Mutating a helical minibinder against a cupin protein

The target is a cupin domain-containing protein from Bacillaceae.

Target sequence: MIMENIQKSSATPDLFFNLKNNFSIRCKRNDENILYSAGSTQIPSMTDNSIGELHLSTGYIREPHWHNTGELNRLVSGSASIGTLDPNTHEIYIYRLTKPGDGVFIPMGWLHWVTGNQDNTQIELTFNNSILETTELSDVLRLTPLKIFQLAYGMDIENLNKLVSPITETVIIGPAK

Starting binder sequence: SAYRARMEEENREELSRAKELRAELRSEIAALKSKPKPSKVDEEEIEMLEEMLESAERKIARLEAALA

This is the structural model for those sequences.
């Protein structure tokens, strides 16, 4: 029996997408506080970069985090503050984004966070990696064995547990409550 | 109507959250302004919190008008 080489007729690359669908939601705290994300998992042909769209209302925050890629943040609407820690100098820099087009580049591996200073704050995100490996500070605090903090910093384990035990899940956008 | 009752309930819940945020922001701003030697980071934080406070104040005013 001769096996025929049957190719599927669908040759059109999947190039179109809508970032605001459920497959792209990385975090939804509520209807006004959402992180959308798309990389090669969502758009297979996009192998060199990824994008995100962060929505914050007043008083909400993209928690402190870092990842294996640089991140360009660009304000679309509203107002935000972006803070970062330079790991080489230990300096903290805080930038207010108040006009559409204001942007901040966060180098790879730098700790950073984003506050929403007005309702309807929207920030477009671009990353130079199609797959992100992100460390969220909520996970660092809630998952690291408390003994490690004691050994490294001399902290009292009972008091430390009282401080971190309210963090029961990956936060991404806070407050979680 | 059921629609109007649902909208009023949502507005009351949002108003309650906005008032809580306003109180927290006022307390935090006062604490920061009481520091004798504010850093550059402290100054940026005050500006951020004051903007959030103004936004919360506008939301409260809007919701109270809608519920009147």
């Amino acid at each position: 029996m001769i096996m025929e080489n049957i190719q599927k007729s669908s040759a059109t690359p999947d190039l179109f997408f809508n970032l605001k669908n459920n497959f792209s939601i990385r975090c939804k705290r509520n209807d006004e506080n959402i992180l959308y994300s798309a990389g090669s998992t969502q758009i297979p042909s996009m192998t060199d970069n990824s994008i995100g769209e962060l929505h914050l209302s007043t008083g909400y925050i993209r928690e402190p985090h870092w990842h294996n890629t640089g991140e360009l943040n660009r304000l679309v609407s509203g107002s935000a503050s972006i803070g970062t820690l330079d790991p080489n100098t230990h300096e903290i820099y805080i930038y207010r984004l108040t006009k559409p087009g204001d942007g901040v580049f966060i180098p790879m591996g730098w700790l950073h966070w984003v506050t929403g200073n007005q309702d309807n704050t929207q920030i477009e995100l671009t990353f130079n990696n199609s797959i992100l490996e992100t460390t969220e500070l909520s996970d660092v605090l809630r998952l690291t064995p408390l003994k490690i903090f004691q050994l490294a910093y001399g902290m009292d384990i009972e008091n430390l547990n009282k401080l971190v035990s309210p963090i029961t899940e990956t936060v991404i956008i806070g407050p979680a409550k | 109507s059921a629609y109007r009752a649902r909208m009023e309930e949502e507005n009351r819940e949002e108003l309650s959250r906005a008032k809580e945020l306003r109180a927290e922001l006022r307390s935090e701003i006062a604490a920061l302004k009481s520091k004798p030697k504010p850093s550059k980071v402290d100054e940026e934080e005050i500006e951020m919190l004051e903007e959030m406070l103004e936004s919360a104040e506008r939301k409260i005013a809007r919701l109270e008008a809608a519920l009147a």

All structures and binding changes described here are computed predictions, not experimental observations.

Q: What does Leu49Phe, in the binder's second helix, do to the starting design?

A: Predicted binding is stronger, and this variant becomes the running best. Neither side chain makes lasting contact with the target, and binder Glu47 stops packing against target Arg96, so the contacts do not explain the gain.

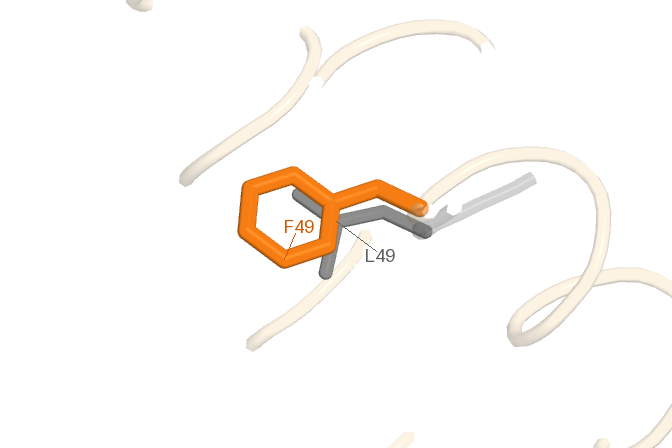
Leu49Phe, with the old side chain gray and the new one orange; target residues, blue in other close-ups, are too distant to appear. Each close-up shows one of several predicted models, with close polar atoms joined by dashes; some don't hold up in repeat predictions, and the text doesn't count them.

Q: How do Val41Leu, Glu44Asp, Glu47Ala and Met52Ile, all in the second helix, fare together?

A: They are expected to enhance affinity and are carried forward. Leu41 reaches target Ile94 as well as Ile92, while the shorter Asp44 largely withdraws from Ile94. Ala47 trades a salt bridge with target Arg96 for packing against it. Ile52 keeps target Asn117 but leaves Thr58, and binder Ser55 moves its hydrogen bond from Thr58 to the Asn117 backbone. Better hydrophobic coverage of the target's two strand isoleucines may help, though no mutation is isolated.

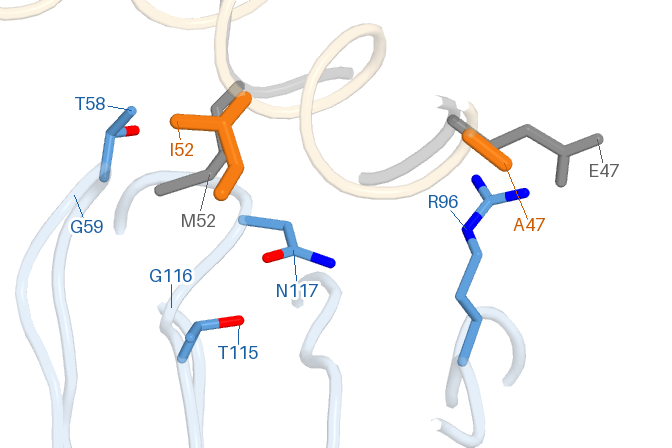
Met52Ile and Glu47Ala, with target Thr58, Arg96, Thr115 and Asn117.

Q: What follows from Leu21Ile, Glu45Lys, Ala47Val and Ser55Asp?

A: Predicted binding is much weaker, so the running best stands. Ile21 and Lys45 only graze target Thr58 and Ile94, respectively, where their predecessors pack, while Val47 still rests on target Arg96. Asp55 hydrogen-bonds to Thr58 in place of the target's Asn117 backbone and brings a negative charge near its Asp119. Repulsion and looser packing are both plausible costs.

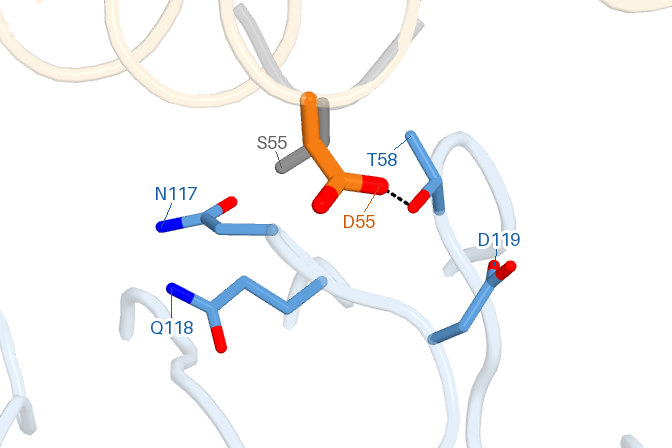
Ser55Asp, with target Thr58, Asn117, Gln118 and Asp119.

Q: What if Met7Gln and Ser16Ala accompany the reversions Leu41Val and Asp44Glu?

A: The combination is predicted to be deleterious and is dropped. Positions 7 and 16, in the first helix, stay off the interface. Glu44 regains packing on target Ile94, but Val41 loses that contact and keeps only Ile92. This suggests that a nonpolar leucine covers Ile94 better than a charged glutamate does.

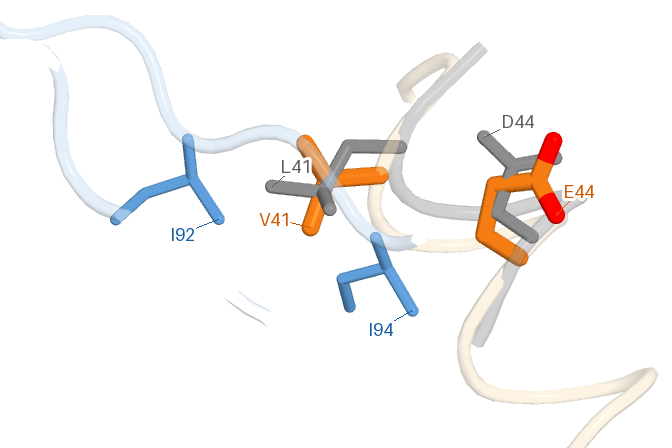
Leu41Val and Asp44Glu, with target Ile92 and Ile94.

Q: How does Arg62Phe, late in the second helix, affect the design?

A: It is predicted to be neutral and is not adopted. Arg62 only brushes target Asp119 in the running best, and Phe62 finds no stable partner, so apparently little is lost or gained.

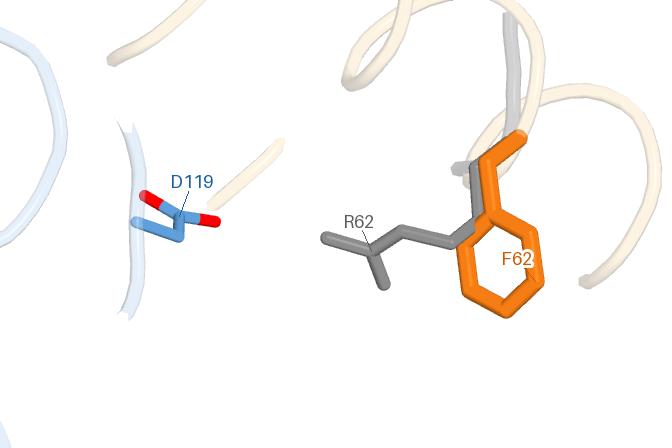
Arg62Phe, with target Asp119.

Q: What happens with Met48Phe alone?

A: It is expected to reduce affinity sharply and is rejected. Met48, in the second helix, lies against Ser81 and Ile94 on the target's strands; with phenylalanine, the binder cannot be placed reliably. A likely reading is that flexible methionine fits a space that a rigid, bulky ring cannot.

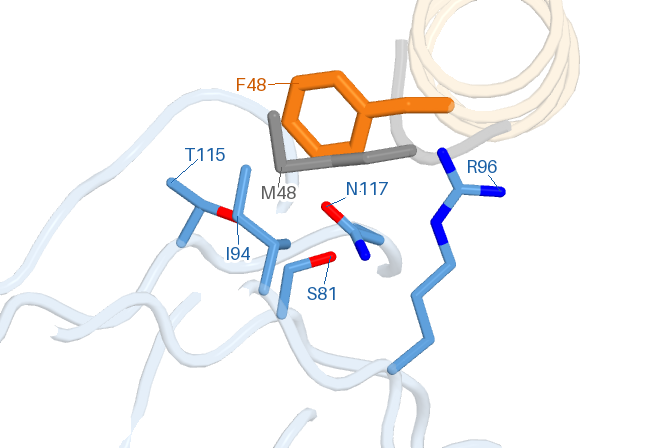
Met48Phe, with target Ser81, Ile94, Arg96, Thr115 and Asn117.

Q: What is the effect of Ala47Met, Ala56Arg, Arg58Met and Arg62Ser along the second helix?

A: They are predicted to be highly damaging and are set aside. In the running best, Ala47 sits against target Arg96, while positions 56, 58 and 62 skim target Thr58, Gln118 and Asp119, respectively. Replacing small alanines with long side chains might crowd the interface, but the modelled complex is too uncertain to confirm this.

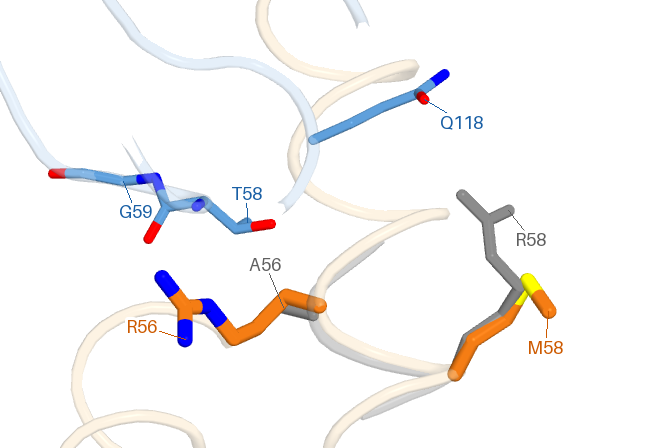
Ala56Arg and Arg58Met laid onto the earlier design's pose, with target Thr58, Gly59 and Gln118.

Q: How does the binder respond to Leu41His, Asp44Asn, Ala47Val and Met48Gln?

A: Predicted binding is far weaker, and the running best is unchanged. His41 gives up the packing on target Ile92 and Ile94, Asn44 has no steady partner, and Val47 stays against target Arg96. Gln48 replaces methionine's packing with hydrogen bonds to target Ser81, Thr115 and Asn117, and binder Ser55 shifts its hydrogen bond back to target Thr58. Polar groups must shed water to bind, so the new bonds probably fail to repay the lost hydrophobic contact.

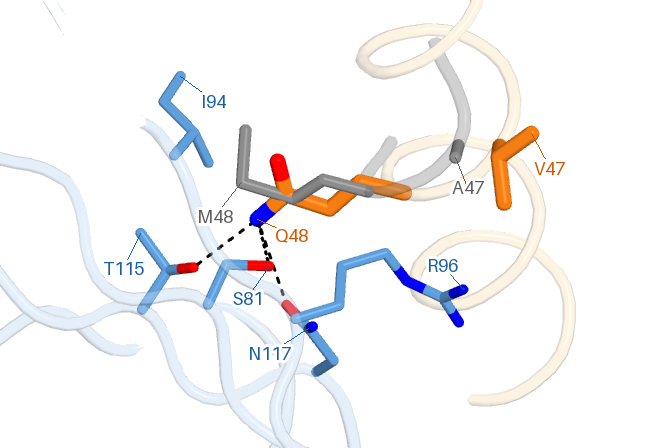
Met48Gln and Ala47Val, with target Ser81, Ile94, Arg96, Thr115 and Asn117.

Q: What comes of Leu41Ile, Glu51Lys, Ile52Leu and Ser55Arg?

A: This variant is predicted to be strongly deleterious and is discarded. In the running best, Glu51 forms a salt bridge with target Arg96 and hydrogen-bonds to target Ser79 and Gln118. Lysine would put a positive charge beside that arginine, a plausible cause. However, the other mutations also alter contacting residues, and no dependable bound arrangement emerges to tell their effects apart.

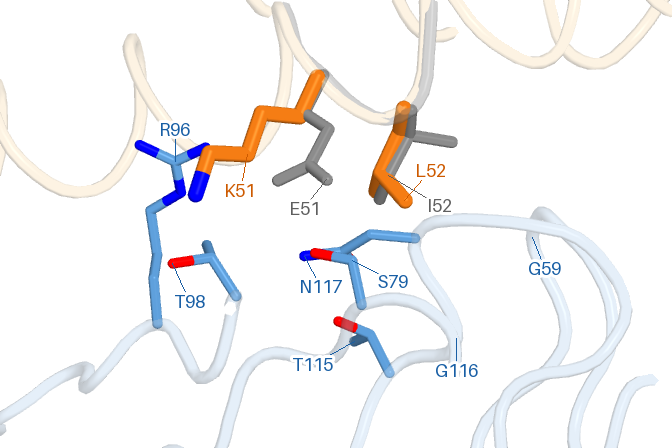
Glu51Lys and Ile52Leu laid onto the earlier design's pose, with target Ser79, Arg96, Thr115 and Asn117.

Q: What do Glu20Lys, Ala23Pro, Ala31Arg and Ser55Asn do together?

A: They are predicted to be advantageous, giving a new running best. Asn55 preserves serine's packing on target Thr58 and its hydrogen bond to the Asn117 backbone, and also reaches target Gln118. Binder Glu14 now packs against target Tyr60, while binder Leu21 leaves Thr58 and binder Glu51 loses its hydrogen bond to Gln118. The three first-helix mutations have no steady target contact, but proline often bends helices, so an indirect contribution is possible.

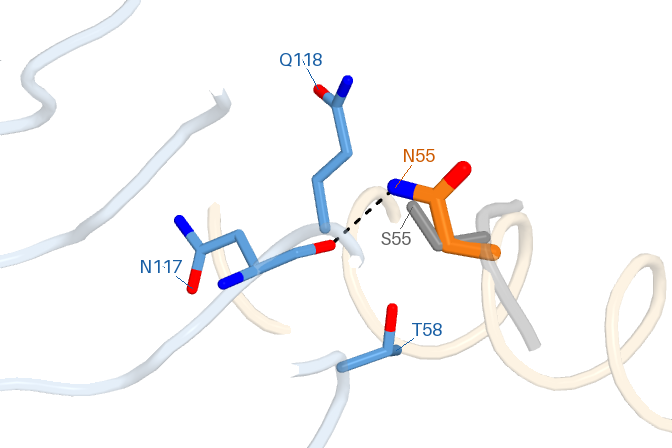
Ser55Asn, with target Thr58, Asn117 and Gln118.

Q: How does a variant with Glu14Phe, Leu21Val, Ile52Thr and Lys59Asn compare?

A: Its predicted binding is much weaker, and it is not kept. Phenylalanine cannot reproduce Glu14's hydrogen bond to target Tyr60, nor asparagine Lys59's salt bridge with target Asp119. Threonine offers target Asn117 less nonpolar surface than Ile52, while Leu21 has only a glancing contact with target Gly59 to lose. These costs are inferred, since the variant's position on the target is unresolved.

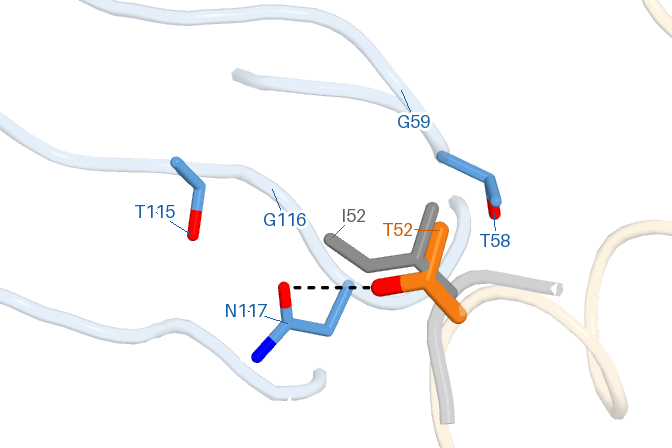
Ile52Thr, with target Thr58, Gly59, Thr115 and Asn117.

Q: What about Arg4Ala, Glu13Lys, Lys40Gln and Ala66Ile, spread over both helices?

A: They are predicted to be tolerated, without clear gain, so the running best stays. None of these positions engages the target steadily before or after. Binder Glu14 picks up a hydrogen bond to target Asn30, with no evident benefit.

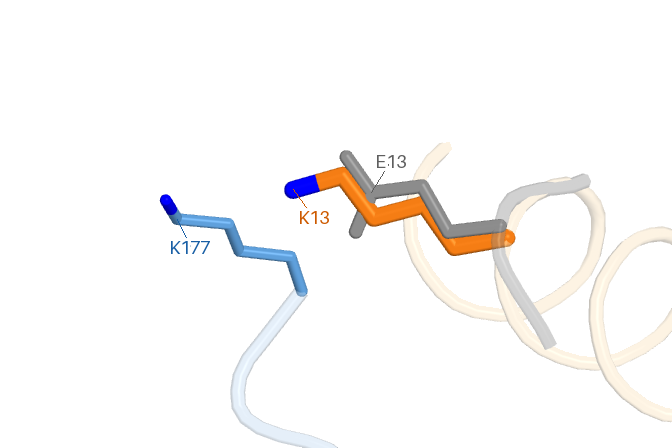
Glu13Lys, with target Lys177.

Q: What results when Glu13Lys, Pro38Lys and Glu43Lys join the reversion Asn55Ser?

A: Predicted binding is about the same, and the running best keeps Asn55. The new lysines, including Lys38 in the binder's loop, remain off the interface. Ser55 loses packing on target Gln118 but retains Thr58 and the Asn117 backbone bond. Binder Glu51 regains its hydrogen bond to Gln118, and binder Lys59 packs against target Asp119. Serine thus seems comparable to asparagine, which cautions against crediting the earlier gain to Ser55Asn alone.

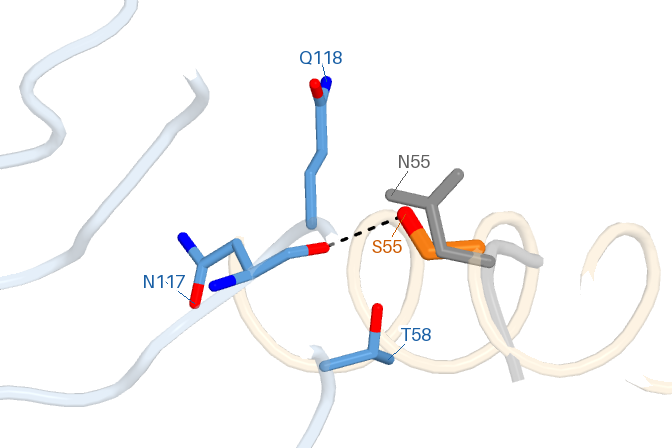
Asn55Ser, with target Thr58, Asn117 and Gln118.

Q: What does Lys19Tyr do in the first helix?

A: The mutation is predicted to be neutral and is left out. Neither the charged side chain nor the aromatic one holds a target contact, which probably explains the indifference.

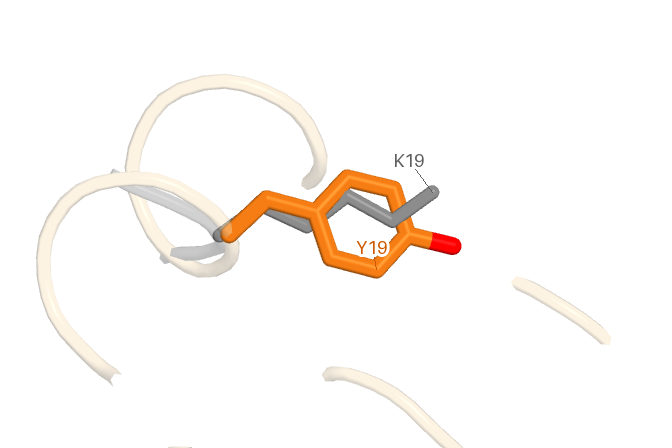
Lys19Tyr, with no target residue near enough to draw.

Q: How does Ser34Ala, toward the end of that helix, fare?

A: Predicted binding is essentially unchanged, and the running best remains. Alanine generally favors helices more than serine does, but neither residue contacts the target consistently here.

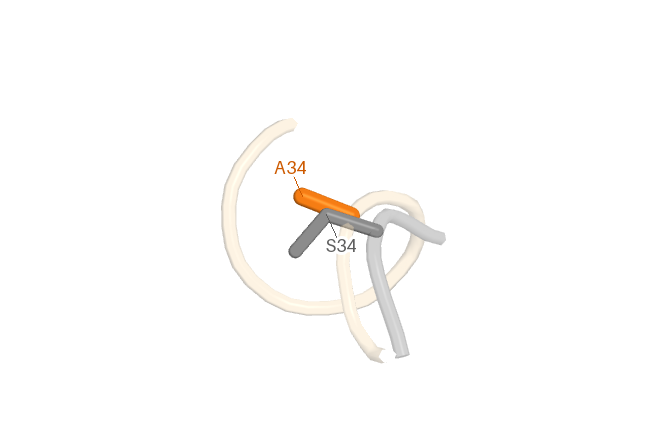
Ser34Ala, with no target residue close enough to show.

Q: What is the outcome of Glu14Arg, Leu41Ala, Glu45Asp and Arg62Glu?

A: They are expected to reduce affinity greatly and are not retained. Arg14 exchanges the contacts with target Tyr60 for a salt bridge to target Glu32. Ala41 no longer reaches target Ile92 or Ile94, Asp45 scarcely meets Ile94, and Glu62 forfeits the salt bridge that Arg62 makes with target Asp119 in this running best. Binder Ala47 and Met48 also lose their packing on target Arg96 and Ile94, respectively. The new charge pair appears unable to offset such broad losses.

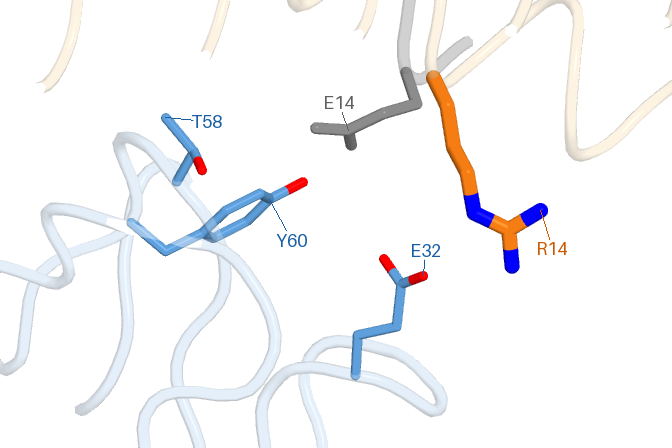
Glu14Arg, with target Glu32, Thr58 and Tyr60.

The best design overall carries Glu20Lys, Ala23Pro, Ala31Arg, Val41Leu, Glu44Asp, Glu47Ala, Leu49Phe, Met52Ile and Ser55Asn. Its predicted binding is much stronger than the starting design's, and its interface is modelled with confidence.

Final binder sequence: SAYRARMEEENREELSRAKKLRPELRSEIARLKSKPKPSKLDEDEIAMFEEILENAERKIARLEAALA

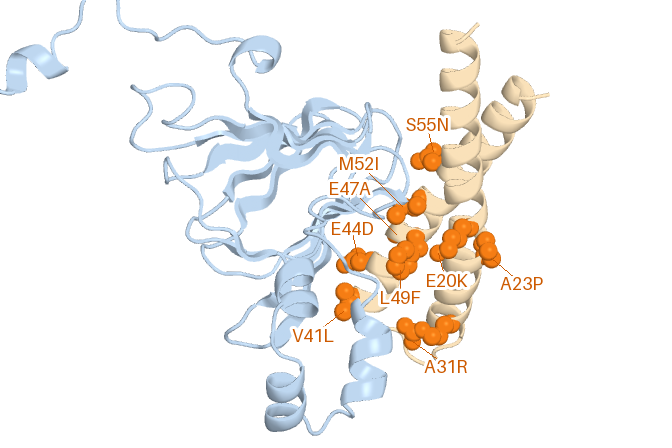
The final complex, with the target pale blue, the binder pale orange and side chains that differ from the start as orange spheres.

The predictions favor a second helix that lays nonpolar side chains across the target's strands: Leu41 on target Ile92 and Ile94, small Ala47 on Arg96, and flexible Met48 on Ser81, Ile94 and Thr115. Binder Glu45 and Ile52 extend this packing over target Ile94 and Asn117, respectively. Phe49 is also favored, for reasons the contacts leave open.

Around that core, they favor Glu51 facing target Arg96 and Ser79, asparagine or serine at 55 for the target's Asn117 backbone, and positive side chains at 59 and 62 near target Asp119, although Arg62 is dispensable in an earlier design. From the first helix, Glu14 and Arg17 hydrogen-bond to target Tyr60.

The clearest thing to avoid is phenylalanine at binder position 48. On evidence from combined mutations only, the predictions also disfavor shrinking Leu41, placing polar residues at 41, 48 or 52, reversing the charge at 51, and putting either charge at 55.